Target, a bacterial glycosyl transferase family 1 domain-containing protein: MKKPYFLYVGNAYPHKNLQRAAEAALAARQTLFIASSRNIFTERLEKMIRELRAQDYVKLLGFVPDDKLAALYRNAIAFVCPSTYEGFGLPGLEAMAAGTLVLASNIPVFKEIYQDHALYFNPYDFSAIAAAMKDALEMSPSTRTVHIKAAQKFVRRYSWSQMAKQTLKVYNEA

Starting minibinder: QSYQQRIMSNRPARAELLALFFQYRQLRRALANKKLSGKKRKEAKKNLKKVKKQLKKYRKKNNLTPEQLEDIYDFYV

This is the structural model for those sequences.
């Protein structure tokens, strides 16, 4: 892919806030790919994209199989987690593992899980999301590499060997 | 969904589940990569079996049915 793009992967439930992510992509004039299985929520989002006349920027990819997903993450300018609330934020950690910048809502769960390894924005302000997209585009290659490598090192805490150590620690402390 | 609130409000239980889901998905993606070497593929299969056993232990320890665990995944992931 020659054209830069931003990426979202996940479901399209309302709390994922994809309408404001789409408005931000339009305002920033940046491509946003949304990898989400089709259902009533993606149909509603597709209708809104047409009403905004944002079809040239915001693309619904449908389901993306696992063998294509790693490249989709790796080649994105940044992964966008624009949720208004979350329990885990797993796709953002997967983006870090793939070597992708993460732009995330400044909500407590994301701050807890991602720490200083995401660029944070106010999810209720699409201009703030657009500004985060522009910041990611304007990041120097050296700053980008330092951030990505730190995030990749950080997510190794979820590796199998680290997971096994943490499981034993929880049992011993119970 | 009282079982969802019980898990998501319990930070150690939530953290353990996050790590298991992360490893499961990473291993599944590694195995879907046609270019994965035979050595790395064998190791990924071995680790995937271990993660599946850990998910079964987690589910039983936290009094979840398989369907309830899948619902947590679908809603929060």
């Amino acid at each position: 892919m020659k054209k830069p793009y931003f990426l979202y992967v996940g479901n399209a439930y309302p709390h994922k806030n994809l309408q404001r992510a789409a408005e931000a992509a339009l305002a920033a004039r940046q491509t946003l790919f949304i990898a989400s299985s089709r259902n009533i929520f993606t149909e509603r989002l597709e209708k809104m994209i047409r009403e905004l006349r944002a079809q040239d920027y915001v693309k619904l990819l449908g389901f993306v199989p696992d063998d294509k997903l790693a490249a989709l993450y790796r080649n994105a300018i940044a992964f966008v987690c624009p949720s208004t609330y979350e329990g885990f934020g797993l796709p953002g950690l997967e983006a870090m593992a793939a070597g992708t910048l993460v732009l995330a809502s400044n909500i407590p769960v994301f701050k807890e899980i991602y720490q200083d390894h995401a660029l944070y924005f106010n999810p209720y302000d699409f201009s703030a999301i657009a500004a985060a997209m522009k910041d990611a585009l304007e990041m120097s290659p050296s700053t980008r590499t330092v951030h990505i490598k730190a995030a990749q090192k950080f997510v190794r805490r979820y590796s199998w060997s680290q997971m096994a150590k943490q499981t034993l620690k929880v049992y011993n402390e119970a | 969904q009282s079982y969802q609130q019980r898990i998501m409000s319990n930070r150690p239980a939530r953290a353990e589940l996050l790590a298991l889901f992360f490893q499961y998905r990473q291993l599944r993606r590694a195995l879907a990569n046609k270019k994965l070497s035979g050595k790395k593929r064998k190791e990924a299969k071995k680790n995937l079996k271990k993660v599946k056993k850990q998910l079964k232990k987690y589910r039983k320890k936290n009094n979840l049915t398989p369907e309830q665990l899948e619902d947590i995944y679908d809603f929060y992931v």

All structures and binding effects described here are computed predictions, not measurements.

## Variant 1: M8P

Binder M8, in helix 1, rests against target G87 and F88. Is predicted binding impaired by M8P?

Result: Yes, impaired. Proline makes no steady contact here. Binder I7 reaches target F88 and binder F75 gains a backbone hydrogen bond to target N11, but these apparently cannot compensate.

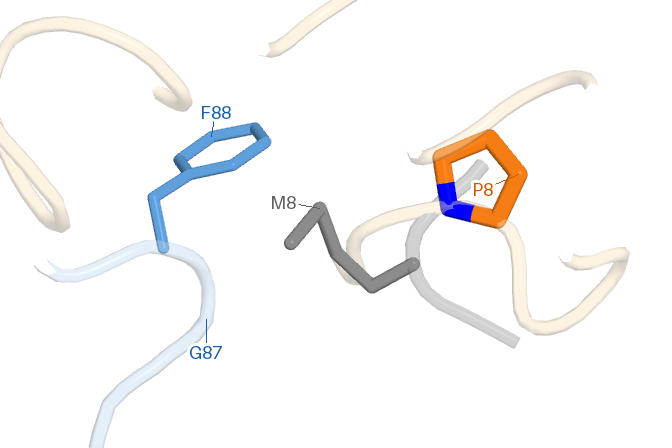
M8P beside target G87 and F88, with the old side chain gray, the new one orange and target residues blue. Each close-up shows one of several predicted models, with close polar atoms joined by dashes; the text goes by what most predictions agree on, which may be fewer bonds.

## Variant 2: L18A

Binder L18, in helix 2, nestles among target F88, L90, L93, I113 and Y158. Is L18A a predicted upgrade over the working design?

Result: No, it's a downgrade. Alanine keeps only target F88, and binder F22 and R25 lose target L90. A methyl group is probably too small to fill this hydrophobic patch.

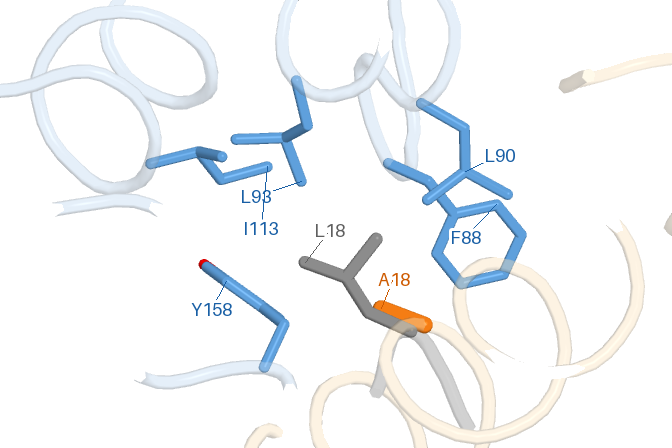
L18A among target F88, L90, L93, I113 and Y158.

## Variant 3: V77L

The binder's terminal V77 touches target L90. Is V77L predicted to be affinity-enhancing, affinity-reducing or neutral?

Result: Affinity-enhancing, so V77L enters the working design. Leucine meets target P91, and both it and binder F75 gain backbone hydrogen bonds to target N11. The tail may sit better in this setting.

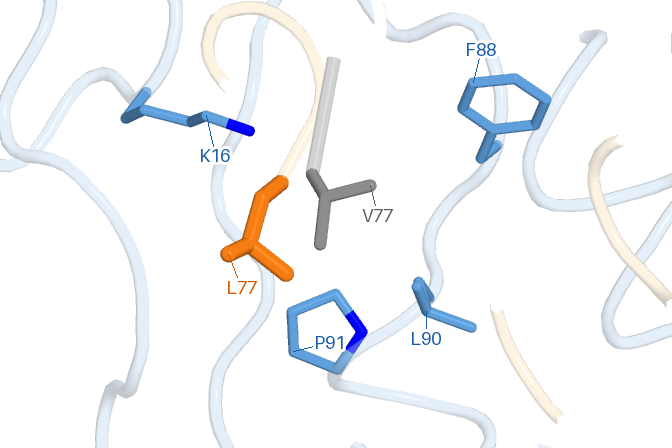
V77L near target K16, F88, L90 and P91.

## Variant 4: M8P with L77

With L77 in the binder, its M8 still touches target G87 and F88. Does M8P impair modelled binding here?

Result: Yes, severely. Proline holds neither contact, and binder Q23 loses its hydrogen bond to the target's Y158 backbone. That distant loss suggests a wider shift in how the binder sits.

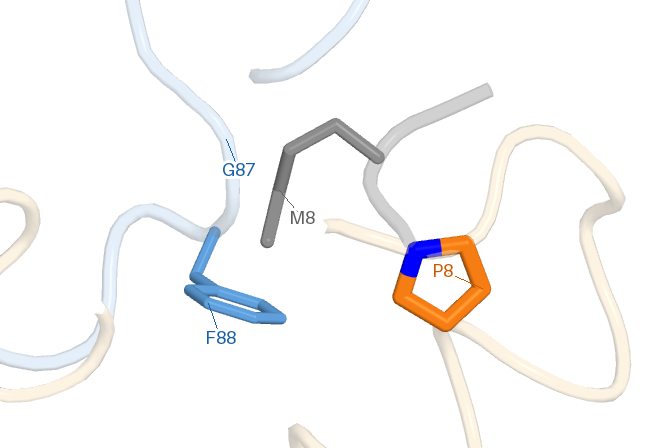
M8P beside target G87 and F88.

## Variant 5: F22V

Binder F22, in helix 2, spans target L90, L93, E94, A97 and Y158. Is F22V an upgrade for predicted binding?

Result: No, a downgrade. Valine reaches only target L90 and Y158, and the bond from binder Q23 to target Y158 disappears. The short, branched side chain probably cannot replace the ring's broad coverage.

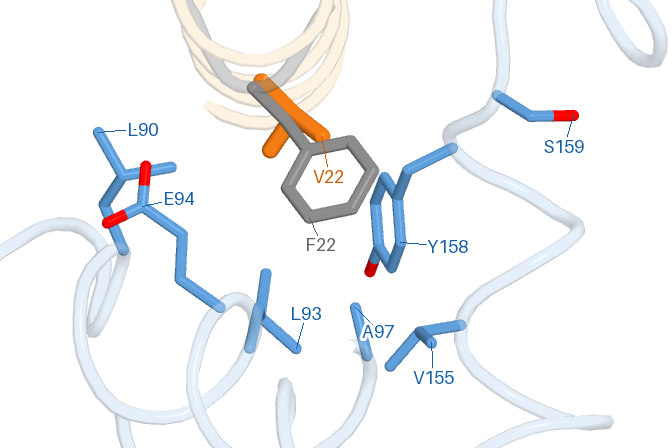
F22V facing target L90, L93, E94, A97 and Y158.

## Variant 6: P12M, E16Q, Q23K, A32R

In binder helix 2, P12 and E16 lack steady contacts. Binder Q23 bonds to the target's Y158 backbone and touches S159 and W160, while binder A32 meets target D66 and D67. How should these edits' predicted effect on affinity be classified?

Result: Affinity-reducing. K23 trades the backbone bond for one to target T167, Q16 reaches target Y171, and R32 pairs with target D66. Losing the backbone bond may outweigh these gains, though no edit is isolated.

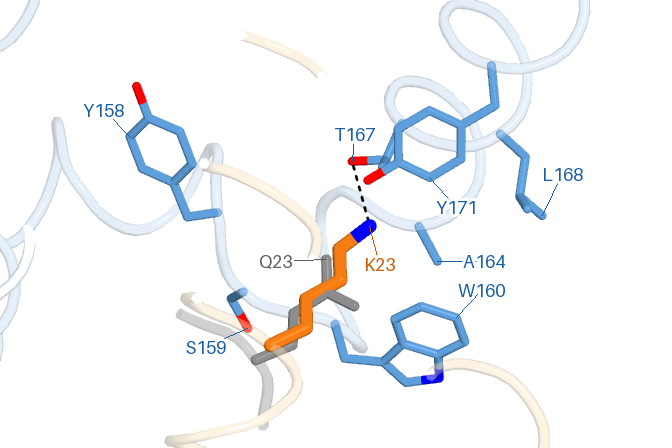
Q23K near target Y158, S159, W160 and T167.

## Variant 7: Q54L

Binder Q54, in helix 3, grazes target W160. Is predicted binding impaired by Q54L?

Result: No, it's preserved. Leucine lies against target W160, but this added hydrophobic contact seems to contribute little. The working design keeps Q54.

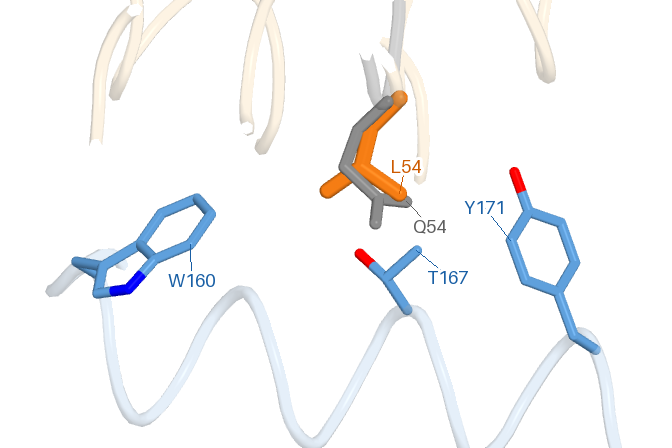
Q54L near target W160, T167 and Y171.

## Variant 8: K50M

Binder K50, also in helix 3, leans on target W160. Is K50M a predicted upgrade?

Result: No, it's a sideways move, and K50 stays. Methionine has no steady target contact, suggesting that the lysine's contact is dispensable.

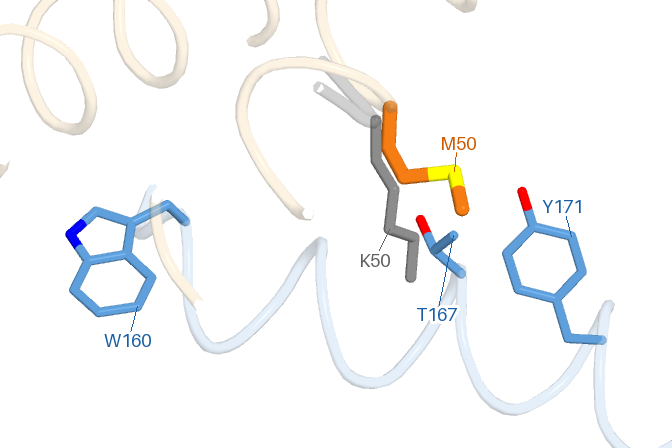
K50M near target W160, T167 and Y171.

## Variant 9: F21W

Binder F21, in helix 2, sits against target F88. Is F21W expected to enhance affinity, reduce it or be neutral?

Result: It enhances predicted affinity and joins the working design. Tryptophan retains target F88. Binder R29 gains a salt bridge to target D66, while binder L77 loses a backbone bond to target N11. The larger ring may bury more surface, but the contacts give no clear explanation.

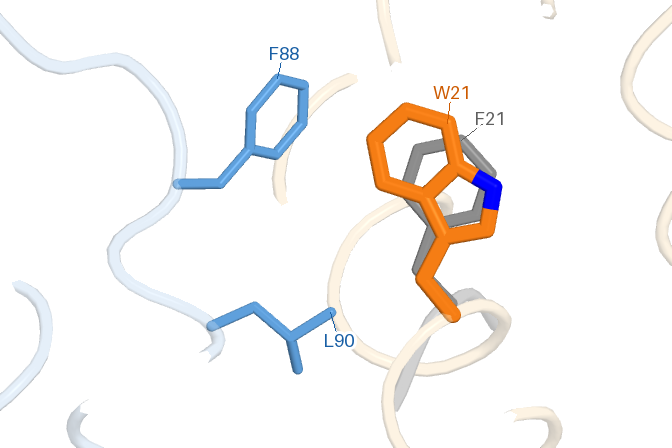
F21W beside target F88 and L90.

## Variant 10: Y58F

Binder Y58, in helix 3, has no steady target partner. Does Y58F impair computed binding?

Result: No, it's about the same. Phenylalanine also stays clear of the target, so the hydroxyl probably matters little to the interface. The working design is unchanged.

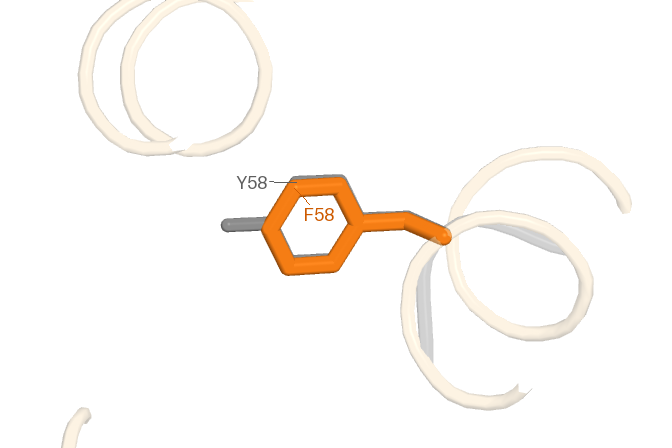
Y58F, with no target residue close enough to draw.

## Variant 11: R11T, W21I, R25N, R29Y

Along binder helix 2, R11 forms a salt bridge with target E112, R25 with target E94, and R29 with target D66 and E94. Binder W21 touches target F88. Is this combination a predicted upgrade?

Result: No, a large downgrade. These salt bridges all vanish, although N25 and Y29 hydrogen-bond to target E94. I21 touches target L90 instead of F88. Lost charge pairing and aromatic packing plausibly both contribute, but their shares cannot be separated.

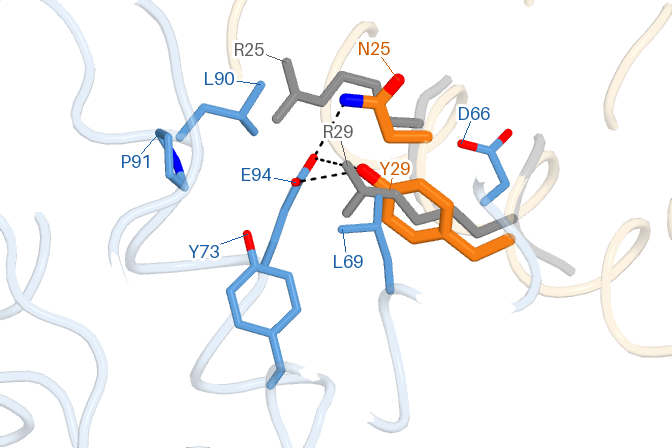
R29Y and R25N near target D66, L69, L90 and E94.

## Variant 12: E43I

Binder E43, in helix 3, makes no lasting target contact. Is E43I affinity-enhancing, affinity-reducing or neutral in the predictions?

Result: Neutral, and it is not kept. Isoleucine reaches target M163, a contact perhaps too peripheral to matter.

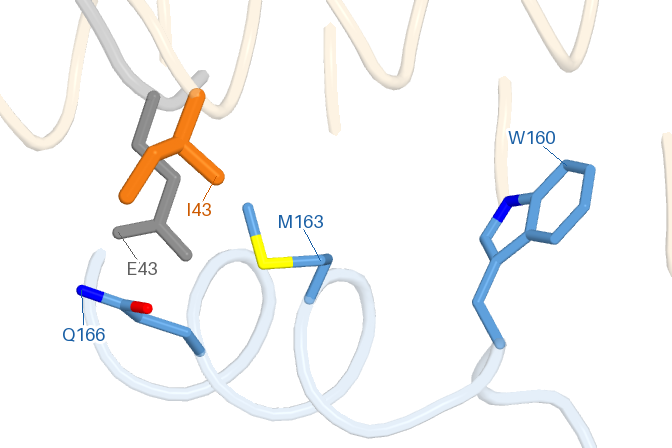
E43I near target W160, M163 and Q166.

## Variant 13: R29N, N47Y, K57Y, Y76Q

Binder R29 pairs with target D66 and E94, binder N47 touches target W160, and binder K57 has no steady partner. Binder Y76, in helix 4, covers the target's Y85–F88 loop. Do these edits impair predicted binding?

Result: Yes, greatly. N29 only brushes target D66. Q76 bonds to the target's G87 backbone but loses Y85 and E86, while Y47 adds target A164. The missing salt bridges and reduced loop coverage are likely causes, though neither is tested alone.

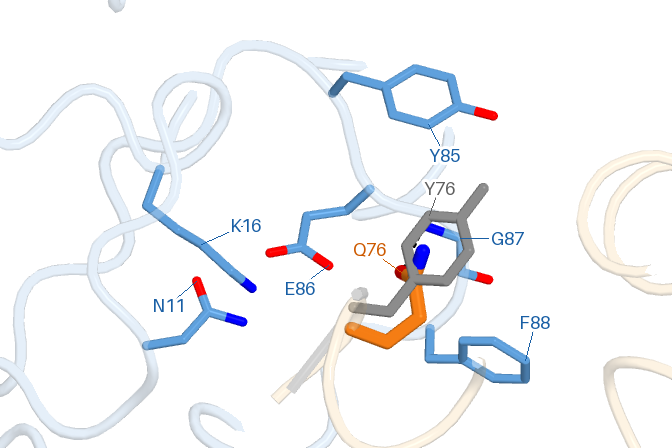
Y76Q beside target K16, Y85, E86, G87 and F88.

## Variant 14: L18A, N47R, Q54K, L77I

Binder L18 fills the hydrophobic patch, N47 touches target W160, and binder Q54 has no steady contact. Binder L77 meets target L90 and bonds backbone to backbone with target N11. Is this set an upgrade for modelled binding?

Result: No, a downgrade. A18 only skims target F88 and L90, R47 loses target W160, and K54 grazes target M163. I77 keeps the leucine's contacts and adds target F88. L18A, unfavorable alone in variant 2, is the likeliest cause.

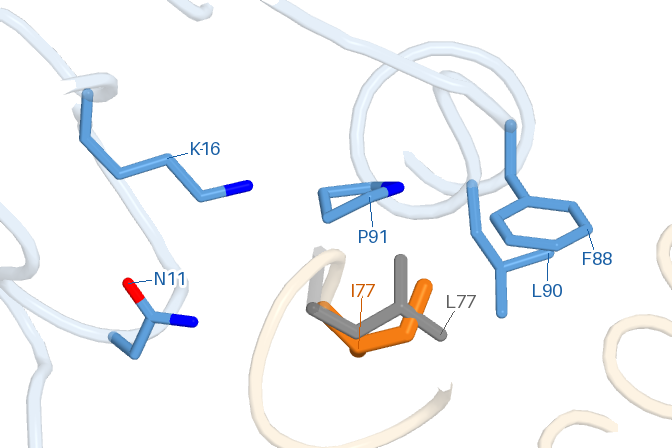
L77I near target N11, F88, L90 and P91.

## Variant 15: Q5E, M8P, Y58F, L77V

Binder Q5 and Y58 lack steady contacts, binder M8 touches target F88, and binder L77 engages target N11 and L90. Should this combination be classed as enhancing, reducing or neutral for predicted affinity?

Result: Affinity-enhancing, and all four edits are carried forward. P8 now rests on target G87 and F88, E5 brushes target Y85, and V77 keeps the leucine's contacts. Binder I7 gains target F88, and binder W21 gains target L90. Proline's effect seems to depend on its surroundings, perhaps binder W21 or E5, but no single edit can take the credit.

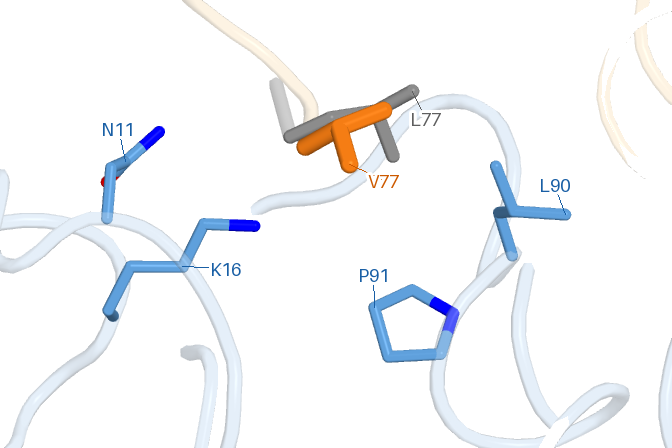
L77V near target N11, K16, L90 and P91.

## Variant 16: Q26M, Q54M, Y73F, F75H

Binder Q26 and Q54 graze target A97 and W160 respectively, and binder Y73 has no steady contact. Binder F75 lies against target Y13, H15 and Y85. Is predicted binding impaired by these edits?

Result: Yes, impaired. H75 keeps backbone bonds to target N11 and H15 but loses the ring packing. M26 meets target E94, while M54 and F73 make only glancing contacts. The more polar histidine may suit this aromatic patch poorly, though the other edits could contribute.

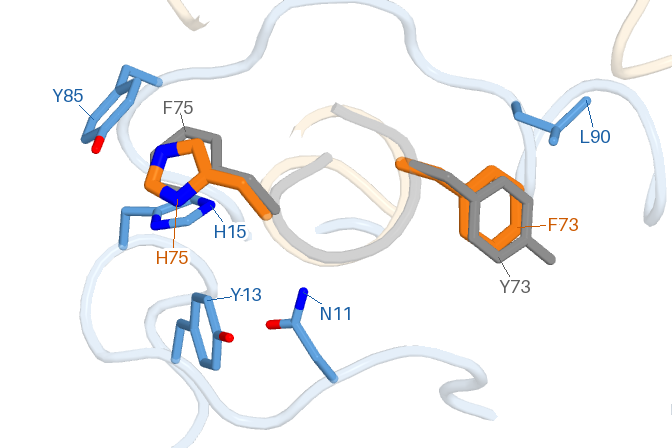
F75H and Y73F near target N11, Y13, H15, Y85 and L90.

## Variant 17: R28N

Binder R28, in helix 2, forms a salt bridge with target D66. Is R28N a predicted upgrade?

Result: No, a sideways move, so R28 stays. Asparagine scarcely reaches target D66. The bridge may be expendable because binder R29 also pairs with that aspartate.

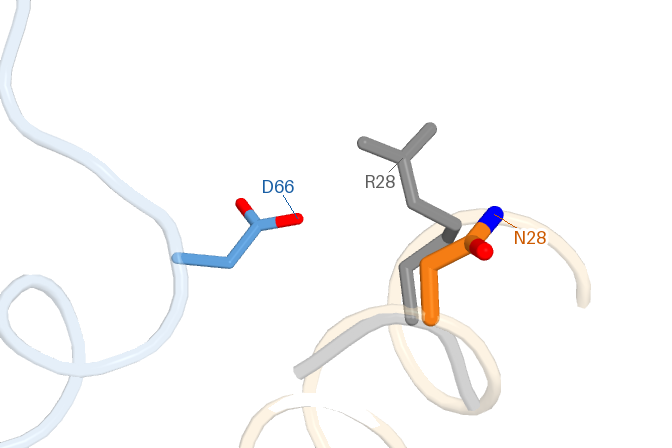
R28N beside target D66.

## What this target wants

The best design is variant 15, which differs from the start by Q5E, M8P, F21W and Y58F and is predicted to bind far better.

Final sequence: QSYQERIPSNRPARAELLALWFQYRQLRRALANKKLSGKKRKEAKKNLKKVKKQLKKFRKKNNLTPEQLEDIYDFYV

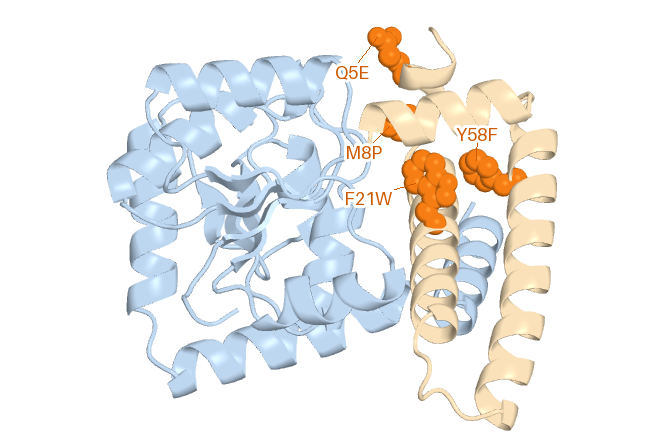
The final complex, with the target pale blue, the binder pale orange and side chains that differ from the start as orange spheres.

The predictions favor large hydrophobic side chains over target F88, L90, L93 and Y158: leucine at binder position 18, tryptophan at 21 and phenylalanine at 22. Combined edits suggest, less firmly, keeping binder R11, R25 and R29 opposite target E112, E94 and D66, and binder Q23 against the target's Y158 backbone. They also favor aromatic binder F75 and Y76 around target Y85.

Shrinking binder positions 18 or 22, or stripping out those arginines and terminal rings, is disfavored. Proline at binder position 8 is unfavorable alone and succeeds only in a combination where it meets target G87 and F88. Binder position 77 takes leucine or valine depending on context, while the single edits tried at 28 and along helix 3 leave predicted binding about the same.